# A nanobody against a forkhead-associated domain

Target, a forkhead-associated domain from Gammaproteobacteria: MAYLRHLFNGETVTLYELGEAIKIGRHADSDIRIEDLTVSATHCRLAAQAGGWWLEDMQSTNGTLMNGERVTRVQLAPNDVFSVGTHAFEFLPQLPTEFDKTLKIKKSWIPGIYYTE

Starting nanobody: QVQLQESGGGLVQPGGSLRLSCAASGFTLGNNNMYWVRQAPEKGLEWVSTIRGGSSDTYYADSVKGRFTVSRDNAKNTLYLQMNSLKPEDAAQYYCAKEFGVTSGGIILYRGQGTQVTVSS

The predicted pose of the binder on its target:
């Protein structure tokens, strides 16, 4: 199972498991919602296709950047990093580690974060 | 290294108040979704409250709405839970937690050691 590592100010914020498709943006219906004015409402998306993961920019204002350059549509390789405004995401082919003292809660317990009714 | 240390629990009468604190180190608390959860022997794990990273959006379980308030102080890297009008049903071990990951099976949280809240007459 592949993941995105959300990076901000040099720190890991959280990890997102990749299902079939993930939308990233400022809009409330984004799967990864970033409330940052440097991020477009519908900024980019990732989708599984042909045995790989494809990143597509959705005509964002600041662009989706890899190695400082705008991309339109690209297949991600392990550990590729792309920028969404002042935020960054690292593509991980597997979950890197787990900590002691973890708990699991349901998304449906908290409407408005990762669950819409 | 991520560390969370809860404090402020104790014994209180029904209708009383407590304020829980959670000192965080190893990460910037204000950039992270932060959670309060509680565990009682007969009820299992229960979500209590969440504050979103990067915003002031707050969320509460129905059982605590209007009585509990989550907040943070980014300068102190500390999360708070103000608990008012406490009921015997609120007695539990309370955990502060940082979001670690979001999966198809749920949200994975990293918790502290917890602090005990006891409500009795």

The binder's CDR3 lay between two target segments, pairing its backbone with Leu15 and Glu17 on one side and with Lys101, Leu103 and Ile105 on the other. Binder Tyr35, Trp47 and Tyr59 covered a hydrophobic patch around target Ile110. Numbering is sequential along each chain and follows no antibody scheme.

All structures and outcomes here were computed, not measured. Each candidate made one substitution in the working design, the best binder up to that point.

## CDR3 and the neighbouring CDRs

T103Y replaced a CDR3 threonine that rested against target Glu17 and hydrogen-bonded through its backbone to target Lys107. Given this substitution, the candidate was expected to surpass the starting nanobody in binding, and it became the working design. The tyrosine kept the Glu17 contact, reached target Lys104 and bonded to the backbone of target Ile105. That wider reach may have helped in this background, although CDR1 lost its contacts with target Phe8 and Glu11.

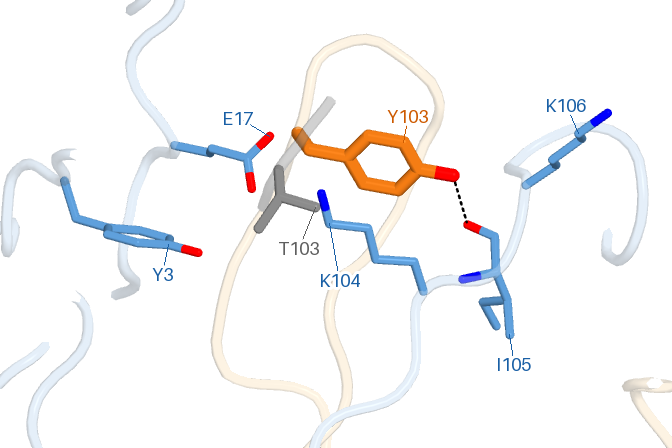
T103Y, with the old side chain gray, the new one orange, and target residues including Glu17, Lys104 and Ile105 blue. Throughout, dashed lines are the polar contacts of just the one model drawn; some don't hold up in repeat predictions, and the text doesn't count them.

F100R changed a CDR3 phenylalanine that nestled among target Leu15, Leu95, Phe99 and Thr102. Once it was introduced, the nanobody became a far weaker predicted binder. Arginine touched only Phe99, and the position lost its backbone hydrogen bonds to target Thr14 and Leu15. A charged group probably suited this oily patch poorly.

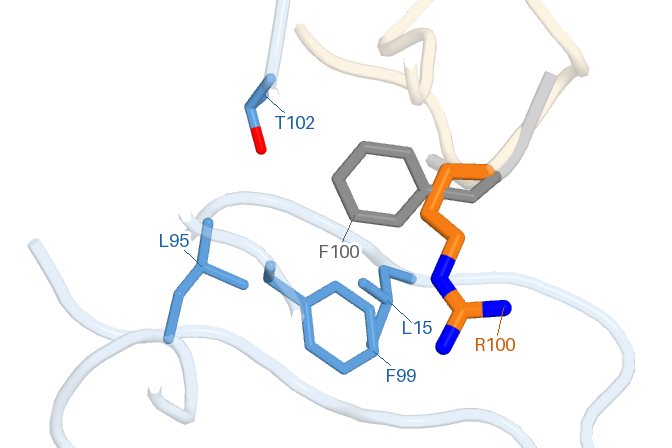
F100R among target Leu15, Leu95, Phe99 and Thr102.

T50L altered a CDR2 threonine that grazed target Ile110 and Ile113. It likely left complex formation unaffected and was not kept. Leucine reached target Tyr114 while binder Tyr59 lost contact with Ile113, perhaps an even trade.

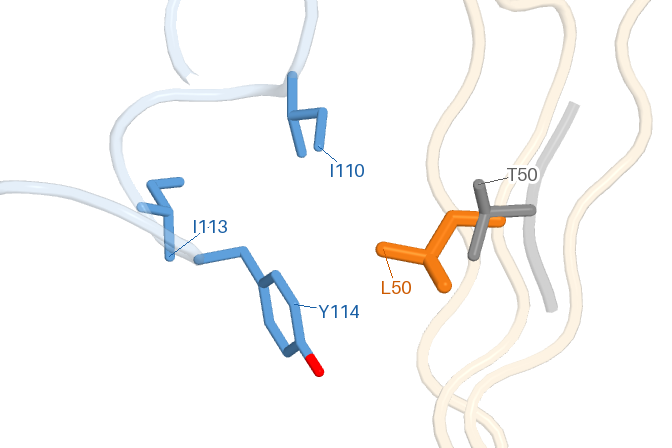
T50L near target Ile110, Ile113 and Tyr114.

G105Q replaced a glycine at the CDR3 tip that shared a backbone hydrogen bond with target Lys107. It yielded a binder predicted to grip less firmly than the working design. The bond survived, but the side chain added no contact. The turn may have needed backbone angles that glycine adopts most easily.

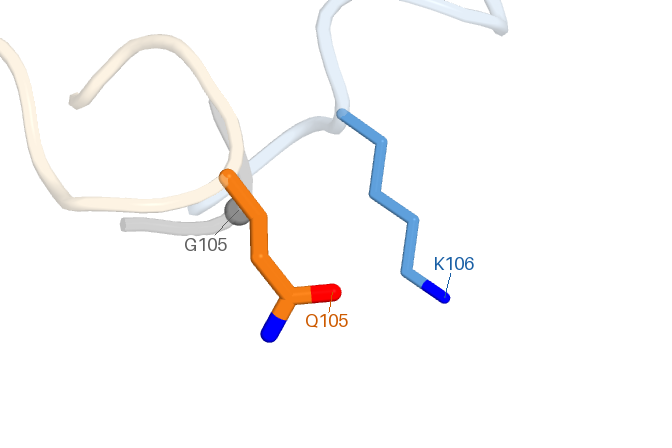
G105Q beside target Lys106.

V102W changed a CDR3 valine that lay against target Tyr16 and paired with the backbone of target Leu15 and Glu17. The candidate was expected to fall short of the working design. Tryptophan kept those contacts and added target Thr14 and Tyr114, but binder Ile108 left target Lys104, and binder Tyr110 lost its hydrogen bond to target Lys101. The bulky ring may have unsettled the loop's other side.

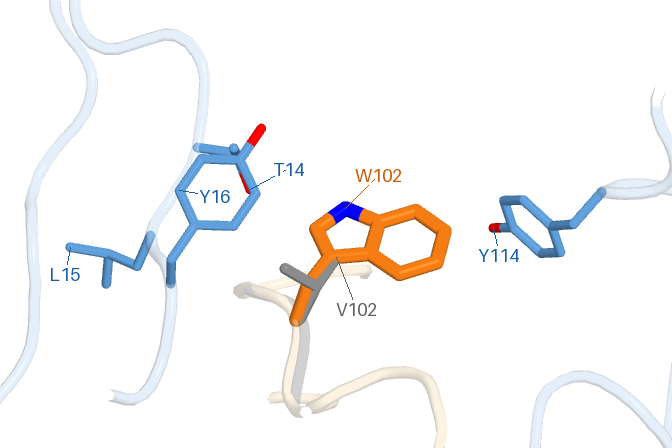
V102W with target Thr14, Leu15, Tyr16 and Tyr114.

Y35L replaced a CDR1 tyrosine that touched target Ile105 and Ile110 and hydrogen-bonded to target Tyr114. With it, the nanobody became neither a tighter nor a weaker predicted binder, and tyrosine stayed. Leucine touched only Tyr114; the contacts did not explain why the losses cost so little.

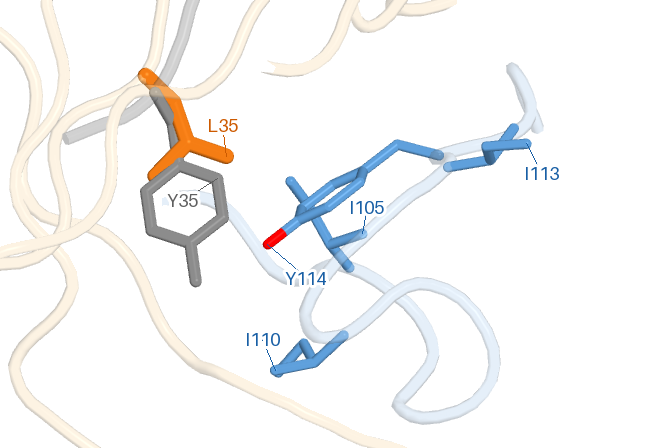
Y35L near target Ile105, Ile110 and Tyr114.

## CDR3 from target Leu15 to the loop tip

F100L exchanged the binder phenylalanine lying among target Leu15, Leu95, Phe99 and Thr102. It likely favored complex formation and was carried forward. Leucine retained the first three contacts and the backbone pairing with Leu15, while binder Val2 reached Phe99. The position stayed hydrophobic, but the contacts alone did not account for the gain.

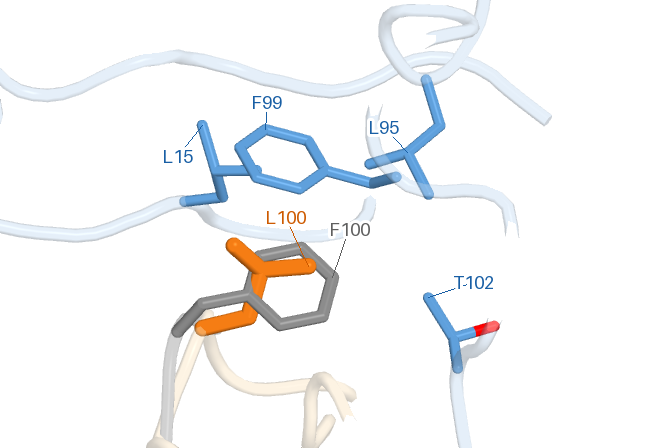
F100L among target Leu15, Leu95, Phe99 and Thr102.

G101D replaced a CDR3 glycine that only brushed target Thr14 and Leu15. It yielded a binder predicted to grip far less firmly than the working design. No reliable bound structure emerged, so its contacts could not be read. One plausible cause was the cost of burying a carboxylate beside Leu15.

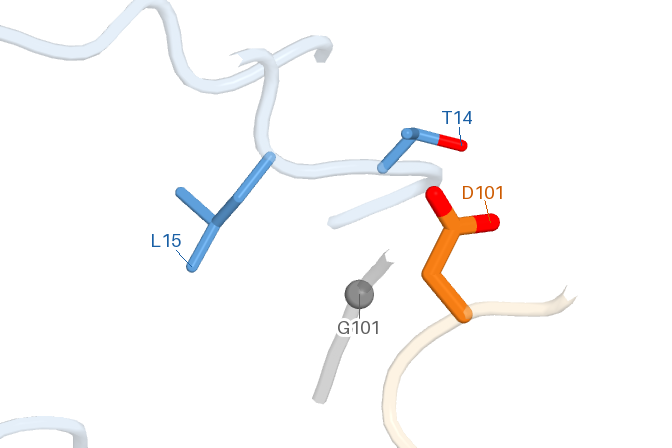
G101D near target Thr14 and Leu15.

G105K changed the tip glycine bonded to the backbone of target Lys107. Given this substitution, the candidate was expected to bind less well than the working design. The bond persisted, lysine found no new partner, and binder Leu100 lost its packing against target Leu15. As with glutamine, the turn seemed to prefer glycine.

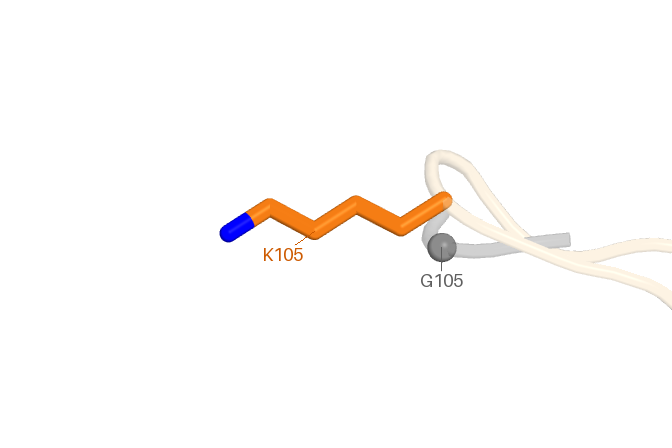
G105K, with no target residue close enough to be drawn.

G101L replaced the binder glycine lightly touching target Thr14 and Leu15. Once it was introduced, the nanobody became a tighter predicted binder and the new working design. Leucine settled against target Tyr3, Leu15, Tyr16 and Leu95, and CDR1 regained target Phe8 and Glu11. The side chain probably filled a hydrophobic pocket that glycine had left empty.

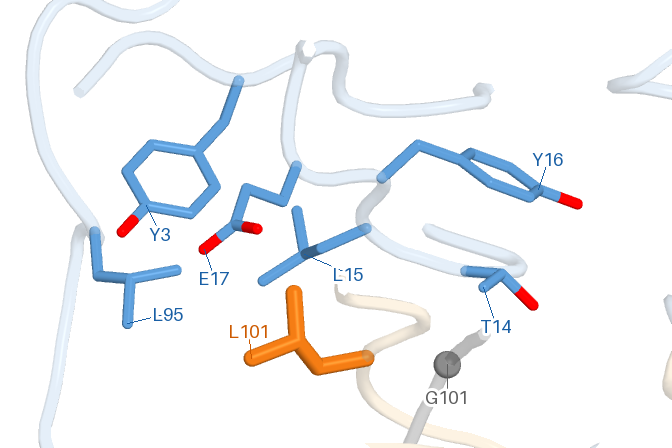
G101L with target Tyr3, Leu15, Tyr16 and Leu95.

Y103R changed the binder tyrosine, which now leaned on target Glu17 and hydrogen-bonded to target Lys104 and, through its backbone, Lys107. It likely made no difference to complex formation and was not adopted. Arginine formed a salt bridge with Glu17, but the Lys104 bond disappeared, as did one between binder Ser104 and Glu17. These changes may have cancelled out.

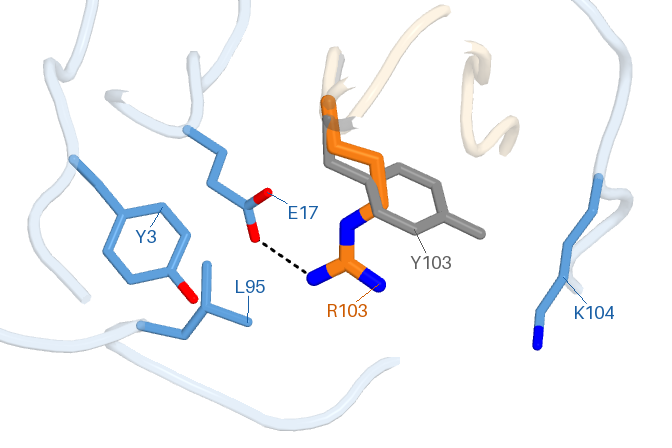
Y103R near target Glu17 and Lys104.

Y103T restored the starting threonine in place of the same tyrosine, between target Glu17 and Lys104. It yielded a binder predicted to grip about as firmly as the working design, which kept tyrosine. Threonine held the contacts with target Glu17 and Lys107 but not Lys104. Tyrosine's earlier advantage apparently mattered less with binder Leu100 and Leu101 present.

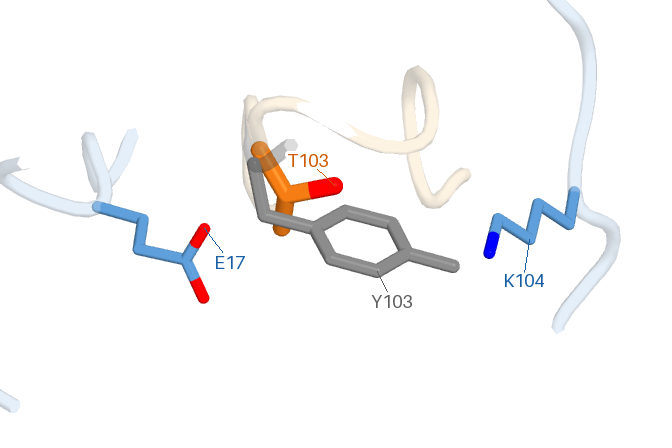
Y103T near target Glu17 and Lys104.

## The two sides of CDR3

I107L altered a binder isoleucine that touched target Ile105, Lys107 and Tyr114 and paired with the Ile105 backbone. The candidate was expected to equal the working design and was not kept. Leucine reproduced every contact, suggesting that either branching pattern fitted.

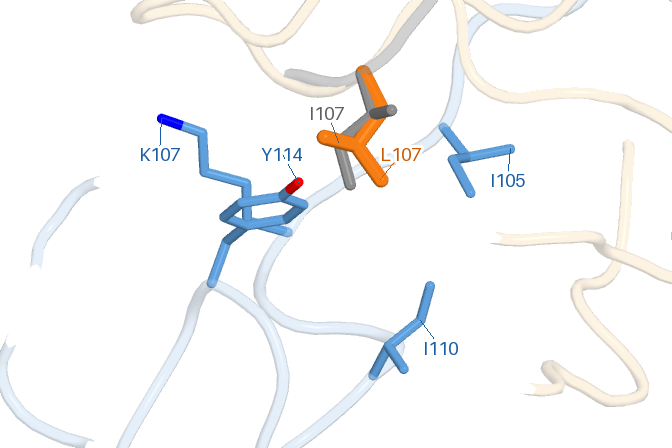
I107L with target Ile105, Lys107 and Tyr114.

L100W replaced the binder leucine that now rested on target Phe99 and paired with the backbone of target Leu15. With it, predicted binding became neither tighter nor weaker, and leucine stayed. Tryptophan kept both interactions and added packing against target Leu15 and Glu98. The patch appeared to accept a larger hydrophobic group without rewarding it.

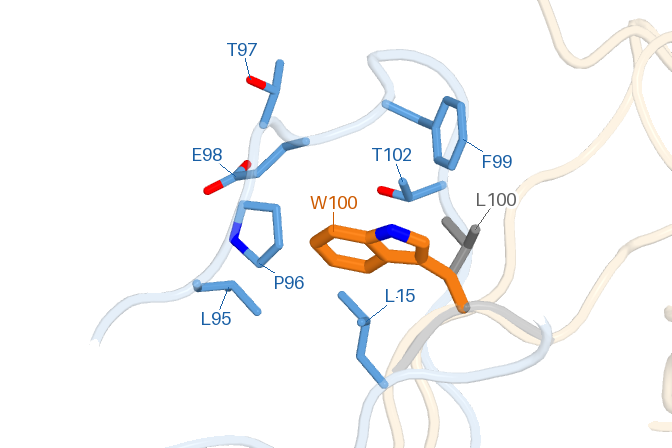
L100W near target Leu15, Glu98 and Phe99.

L101A shortened the binder leucine in contact with target Tyr3, Leu15, Tyr16 and Leu95. It likely disfavored complex formation, and by a wide margin. Alanine reached only Leu15, and binder Ile108 lost target Lys104. A methyl group was probably too small to fill the pocket.

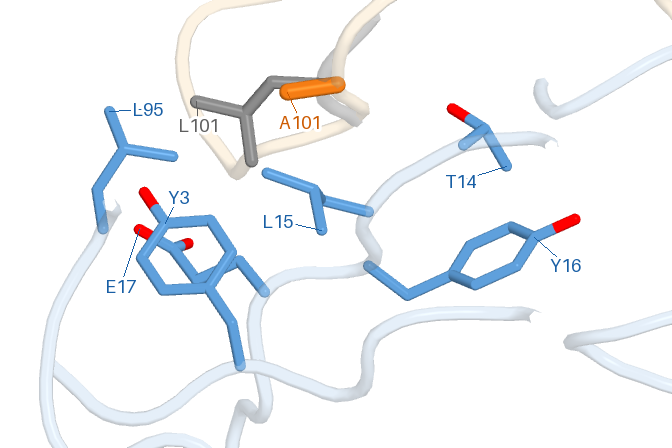
L101A with target Tyr3, Leu15, Tyr16 and Leu95.

G106Q replaced the other tip glycine, which skimmed target Ile105 and Lys107. It yielded a binder predicted to hold the target less firmly than the working design. Glutamine touched target Lys104, while binder Ser104 traded its hydrogen bonds with target Glu17 for one with Lys107. The side chain may have pushed the turn into a less favorable shape.

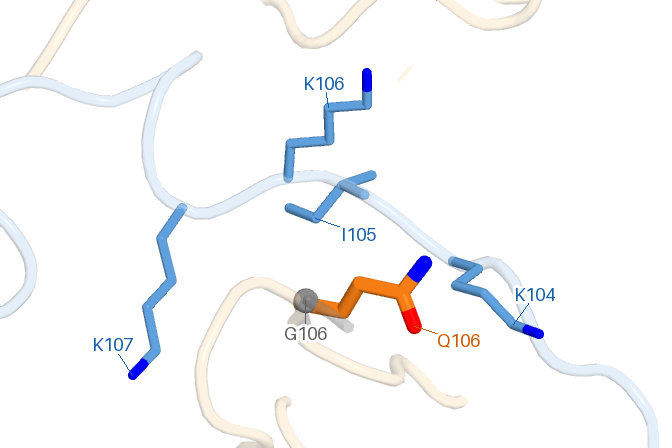
G106Q beside target Lys104, Ile105, Lys106 and Lys107.

Y110D changed a CDR3 tyrosine that lay along target Lys101 and hydrogen-bonded to it. Given this substitution, the candidate was expected to fall far short of the working design. Aspartate scarcely reached target Asp100 and Lys101. Losing the ring's packing probably hurt, and repulsion from Asp100 may have added to the cost.

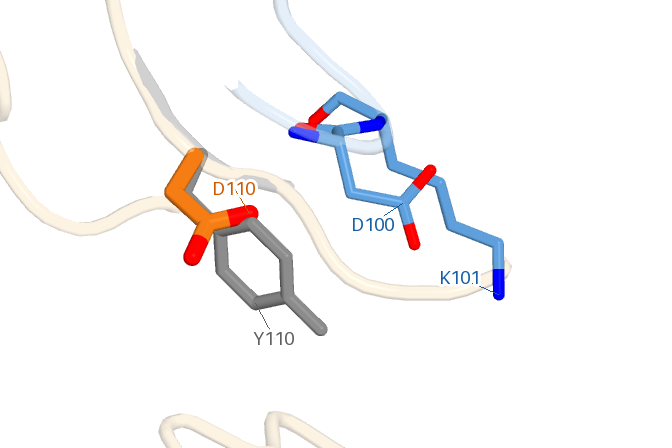
Y110D beside target Asp100 and Lys101.

## The whole interface

The best design overall carried T103Y, F100L and G101L, and was predicted to bind far better than the starting nanobody.

Final sequence: QVQLQESGGGLVQPGGSLRLSCAASGFTLGNNNMYWVRQAPEKGLEWVSTIRGGSSDTYYADSVKGRFTVSRDNAKNTLYLQMNSLKPEDAAQYYCAKELLVYSGGIILYRGQGTQVTVSS

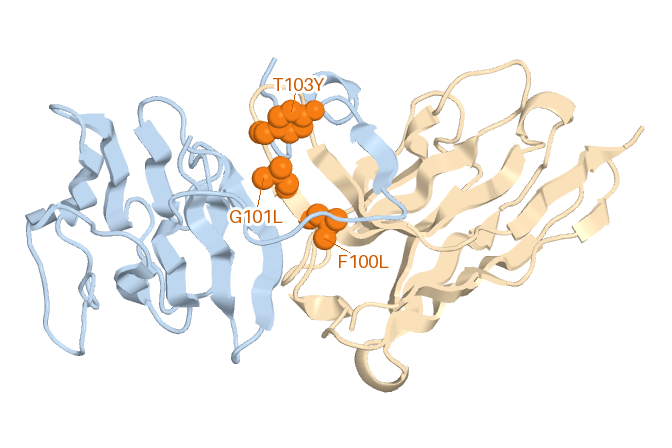
The final complex, with the target pale blue, the binder pale orange, and the T103Y, F100L and G101L side chains as orange spheres.

The predictions favored a CDR3 that paired its backbone with both target segments and anchored itself with hydrophobic side chains. On the binder, that meant leucine at 101 for the pocket by target Tyr3, a hydrophobic residue such as leucine or tryptophan at 100, compact valine at 102, and tyrosine at 110 against target Lys101. Glycine was preferred at binder positions 105 and 106, whereas 35, 50, 103 and 107 tolerated the alternatives tried.

The largest predicted losses came from arginine at binder position 100, aspartate at 101 or 110, and alanine at 101. The predictions also argued against tryptophan at 102 and long polar side chains in place of the tip glycines.